User: The target is 2-hydroxychromene-2-carboxylate isomerase from Pseudomonadota: MAALEFWFDFGSNYSYLSAMRIEALAREKQVPVIWKPFLLGVVFKALGWETSPFILQKLKGDYMWRDMARQCEKYGLPWRQPGTFPRTALLPMRVALIGADQGWIAPFARSMMTMNFAEDRDIDNLEAVSEALEGLGLNARATLALALTQDNKLRLRRQTEQAQALKLFGAPSFLSGGELFWGNDRLDDALAHAAASRR

The starting nanobody, numbered sequentially along its chain, is: QVQLVESGGGMVQPGGSLRLSCAASGFKLSIFSMHWVRRAPGKGPEWVSTISYGNGKTSYADSVEGRFTISRDNAKNTLYLQMNSLKPEDTALYYCAKSGFASPDDKYDYWGQGTQVTVSS

All structures and outcomes here come from computation rather than measurement. What does D105W, in CDR3, do to binding?

Reply: It weakens predicted binding. The binder's Asp105 forms a salt bridge with the target's Arg157. Bulky, neutral tryptophan cannot replace that charge pair, and the variant has no reliable placement on the target.

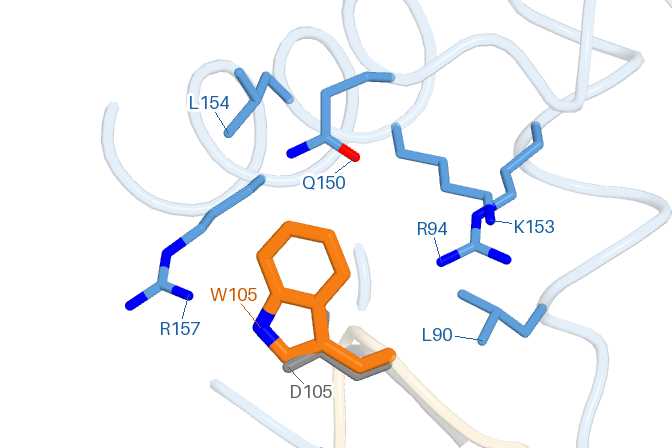
D105W, with the old side chain gray, the new one orange, and target residues including Arg94 and Arg157 blue. Throughout, dashed lines are the polar contacts of just the one model drawn; only those that persist from model to model count as bonds in the text.

User: Any binding benefit from K107E, also in CDR3?

Reply: No predicted benefit, no harm. Lys107 rests against the target's Thr88 and Asp124, hydrogen-bonding to the latter's backbone. Glutamate makes no consistent contact, but the binder sits differently, which may offset the loss. The parent sequence stays.

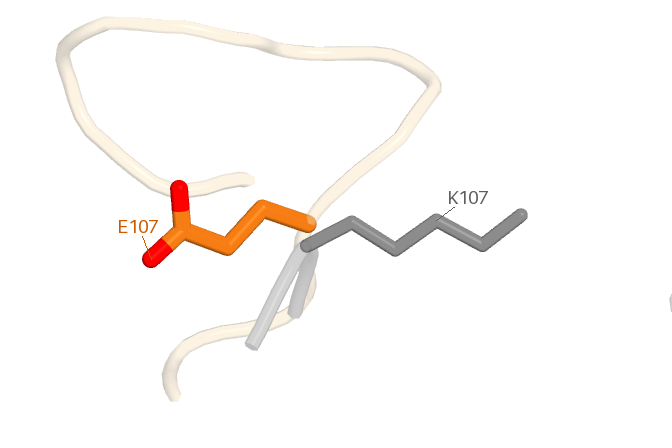
K107E, with the old binder overlaid on the new pose and no target residue close enough to draw.

User: Is the CDR3 variant P104Y a weaker or stronger partner for the target?

Reply: Much stronger, the prediction says, and it becomes the parent sequence. Tyrosine keeps proline's contact with target Arg157 and its backbone hydrogen bond to Arg94, while reaching Leu39, Val42 and Thr160. The larger ring probably covers a partly hydrophobic patch that proline leaves exposed. Elsewhere, the binder's Ile31, Ser52 and Ala102 gain contacts, though its Phe101 loses target Pro86.

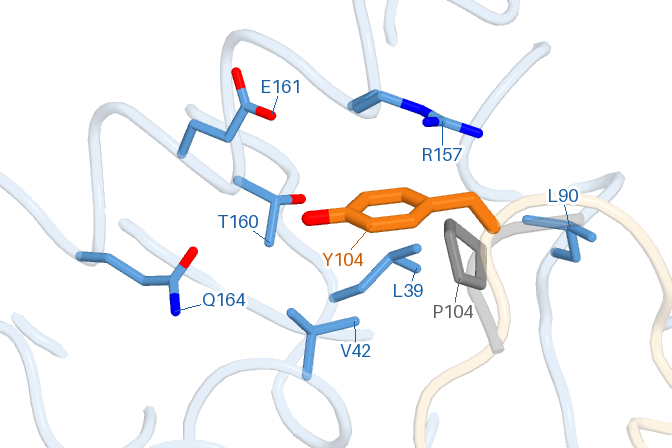
P104Y among target Leu39, Val42, Arg157 and Thr160.

User: Does Y53H, in CDR2, make this binder stickier?

Reply: No, about equally sticky as modelled, so Tyr53 stays. Both rings lie against the target's Ile55 and Phe85. Histidine adds a hydrogen bond to the Phe85 backbone, and binder Ser52 adds one to target Thr84, with no evident net benefit.

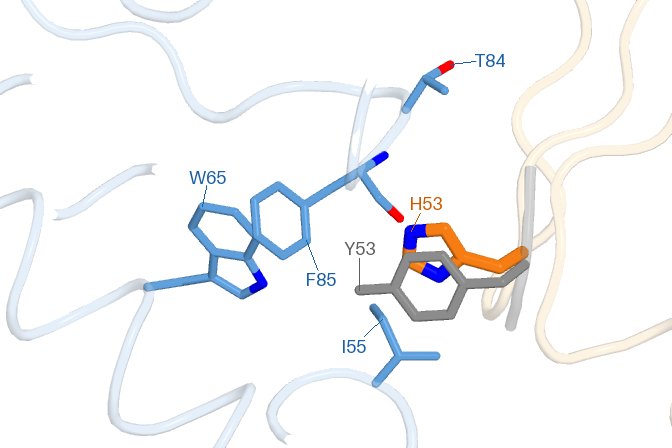
Y53H beside target Ile55, Trp65, Thr84 and Phe85.

User: Say we put I31N into CDR1. Gain, loss, or no real change in binding?

Reply: A large predicted loss. Ile31 nestles against the target's Glu50, Thr51 and Ile55, whereas asparagine only grazes Thr51, Ile55 and Leu56. A polar amide seems a poor substitute for that hydrophobic packing.

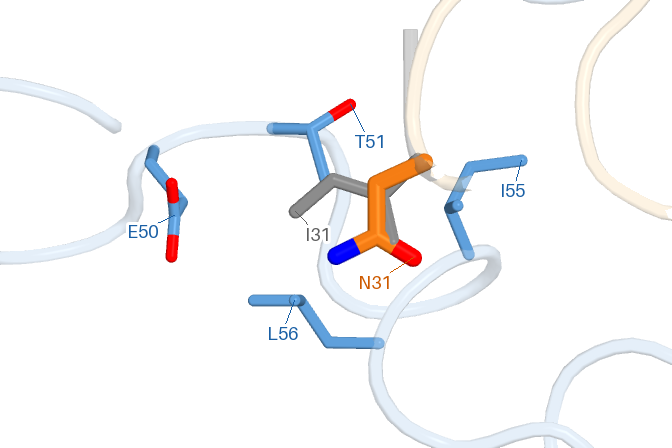
I31N near target Glu50, Thr51, Ile55 and Leu56.

User: What does K107E do to binding now that the parent sequence carries Tyr104?

Reply: It sharply weakens predicted binding. Lysine's contacts with target Thr88 and Asp124 are given up, and this time no convincing arrangement emerges. Glutamate may repel Asp124, a cost the earlier binder perhaps escaped by shifting. A swap tolerated in one background can be harmful in another.

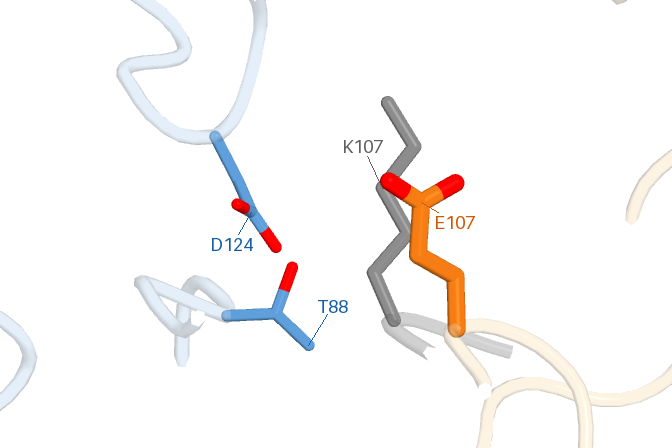
K107E beside target Thr88 and Asp124.

User: Any binding benefit from S52I, in CDR2?

Reply: None. It's a serious predicted liability. The binder's Ser52 hydrogen-bonds to the backbone of target Gly83 and touches Thr84. Isoleucine removes the hydroxyl and adds branched bulk against that loop, either of which could explain why the variant's placement is uncertain.

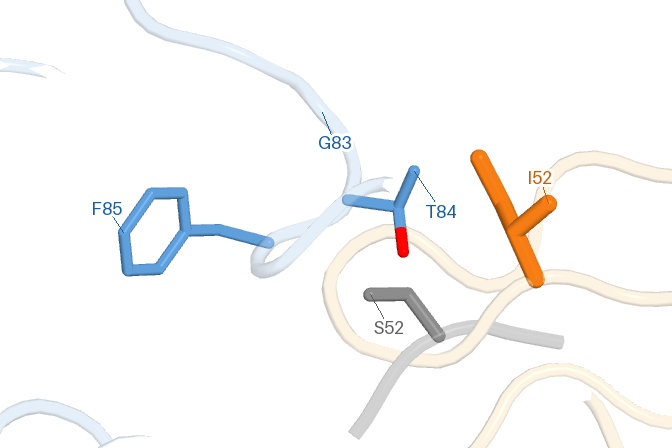
S52I beside target Gly83, Thr84 and Phe85.

User: Is the Y104W variant a weaker or stronger partner?

Reply: Weaker, by prediction. Tryptophan meets the same target residues, Leu39, Val42, Arg157 and Thr160, and keeps the backbone bond to Arg94. Binder Asp105 even gains a salt bridge with that arginine, so the contacts don't explain the decline.

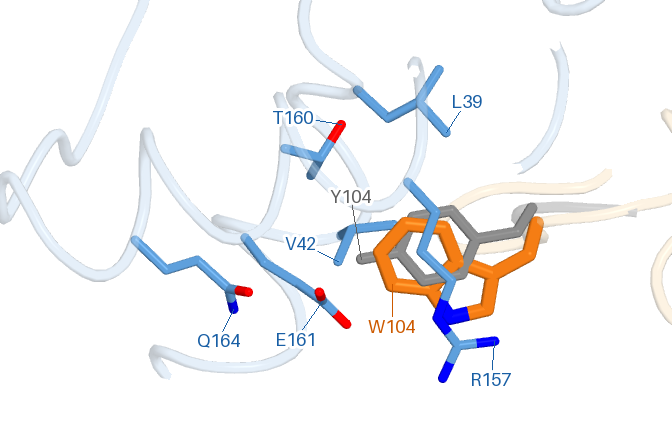
Y104W among target Leu39, Val42, Arg157 and Thr160.

User: Does S33R, in CDR1, make the binder stickier?

Reply: No, far less sticky as modelled. Ser33 only brushes target Thr84 and Phe85; arginine presses on Thr84 and hydrogen-bonds to the Pro86 backbone. However, binder Ile31 loses target Glu50, and binder Ala102 trades target Val42 and Lys45 for Thr88. Accommodating the long, charged side chain may disturb the surrounding fit.

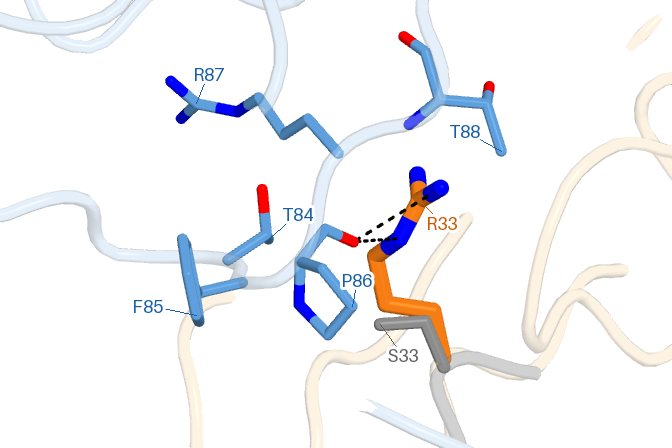
S33R along the target loop from Thr84 to Thr88.

User: Say we engineered S99T into CDR3. Gain, loss, or no real change?

Reply: No real change is predicted, so Ser99 stays. Both small hydroxyl side chains merely skim target Thr88. The added methyl finds no new partner, and binder Ile31 slips off target Ile55 without apparent cost.

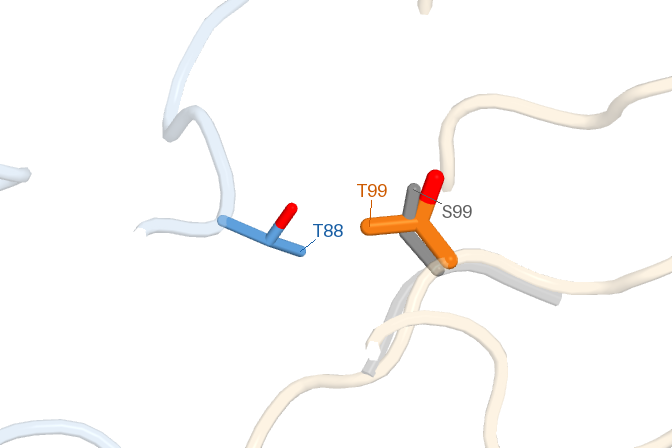
S99T near target Thr88.

User: What does G100F, next along CDR3, do to binding?

Reply: It strengthens predicted binding and joins the parent sequence. Glycine, lacking a side chain, hardly reaches target Thr88. Phenylalanine settles against the target's Phe44, Thr51, Ser52, Ile55 and Pro86, plausibly filling a partly hydrophobic space. The binder's neighboring Phe101 exchanges target Glu50 and Thr51 for Gly11, Leu40 and Pro86, while binder Ile31 loses target Ile55.

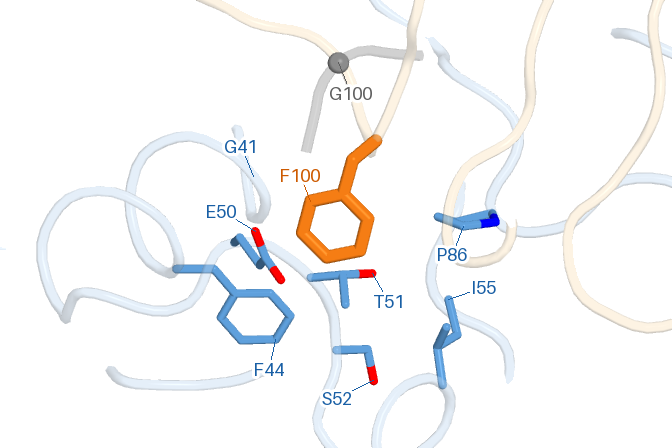
G100F, with the old binder overlaid on the new pose, among target Phe44, Thr51, Ser52, Ile55 and Pro86.

User: Any binding benefit from Y53W, back in CDR2?

Reply: None. It's a major predicted liability. In this parent sequence, Tyr53 hydrogen-bonds to target Trp65 besides touching Ile55 and Phe85. Tryptophan keeps the packing but bonds to the Phe85 backbone instead, and new contacts from binder Ile31 and Asp109 don't compensate. Since the smaller histidine is tolerated in an earlier trial, bulk may be the problem, perhaps alongside the lost Trp65 bond.

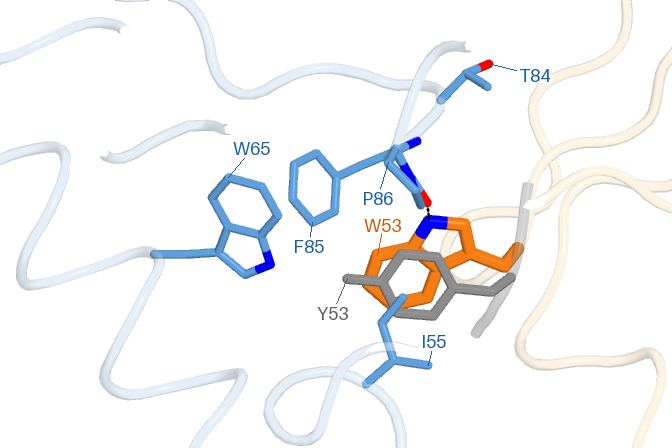
Y53W beside target Ile55, Trp65 and Phe85.

User: Is the CDR3 variant F101S a weaker or stronger partner?

Reply: Far weaker, the prediction suggests. Phe101 tucks among the target's Asp9, Gly11, Leu40, Gly41, Phe44 and Pro86. Small, polar serine probably leaves that space empty, and no dependable binding arrangement is found.

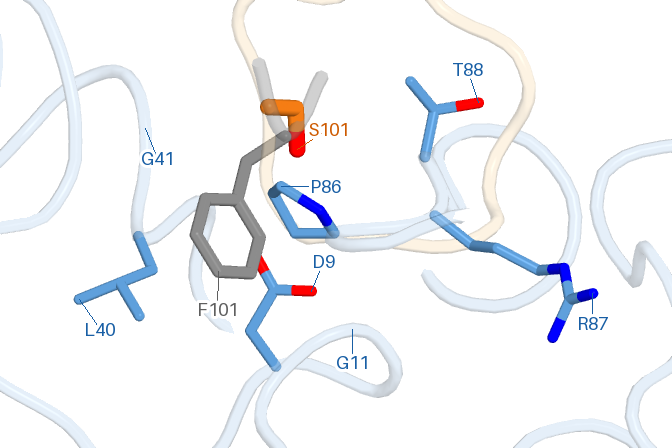
F101S, overlaid on the parent sequence's pose, near target Asp9, Gly11, Leu40, Gly41 and Pro86.

User: Does D106F, in the same loop, make the binder stickier?

Reply: No, it is predicted to be much less sticky. Asp106 makes only glancing contact with target Leu90, so direct contacts don't explain why the variant cannot be placed confidently. Aspartate might help shape CDR3.

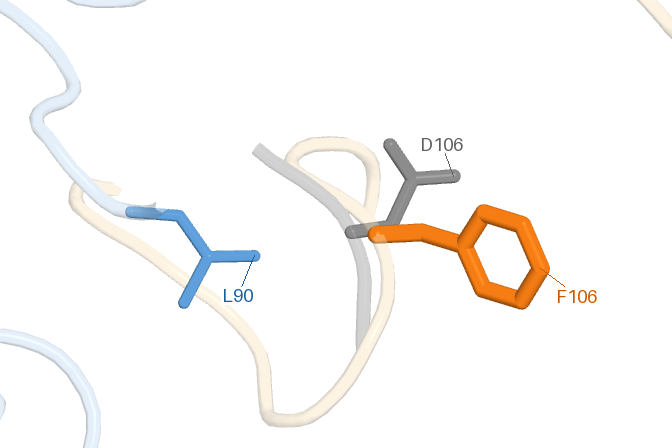
D106F near target Leu90.

User: Say we put S33V into CDR1. Gain, loss, or no real change?

Reply: A predicted gain, and the swap is kept. Valine turns serine's faint touch on target Thr84 into closer packing, and binder Phe100 picks up target Glu50. A compact hydrophobic group seems to fit where arginine's length is disruptive.

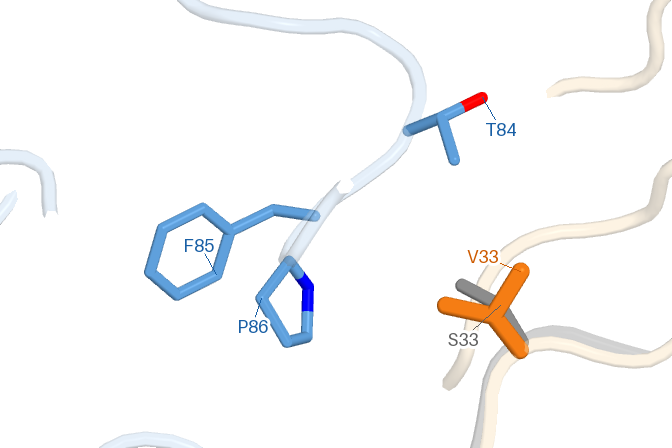
S33V beside target Thr84, Phe85 and Pro86.

User: Which design ranks best overall?

Reply: S33V+G100F+P104Y, which ranks far above the start and has a confidently predicted interface: QVQLVESGGGMVQPGGSLRLSCAASGFKLSIFVMHWVRRAPGKGPEWVSTISYGNGKTSYADSVEGRFTISRDNAKNTLYLQMNSLKPEDTALYYCAKSFFASYDDKYDYWGQGTQVTVSS

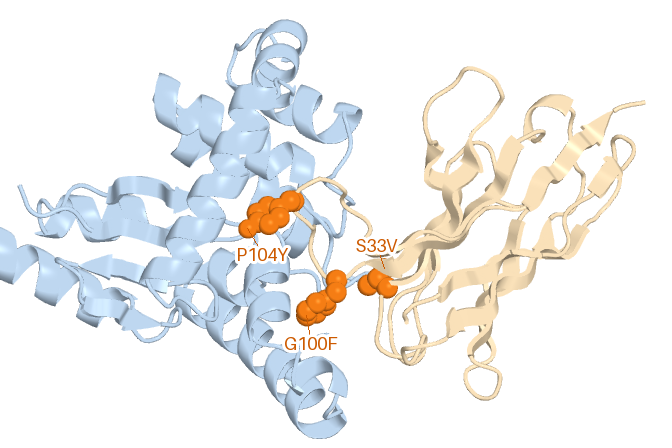
The final complex, with the target pale blue, the binder pale orange and the side chains of S33V+G100F+P104Y as orange spheres.

User: What does this target want from a binder?

Reply: The predictions favor an aromatic CDR3: Phe100 and Phe101 around target Phe44 and Pro86, and Tyr104 against target Val42, Arg157 and Thr160. They also favor keeping binder Asp105 opposite target Arg157, and binder Lys107 beside target Asp124.

In the other loops, they favor hydrophobic Ile31 by target Thr51 and Ile55, compact Val33 on target Thr84, small, hydrogen-bonding Ser52 along that same target loop, and Tyr53 reaching target Ile55, Trp65 and Phe85.

They disfavor tryptophan at binder positions 53, 104 and 105, arginine at 33, isoleucine at 52, phenylalanine at 106, small polar replacements at 31 and 101, and, with Tyr104 present, charge reversal at 107.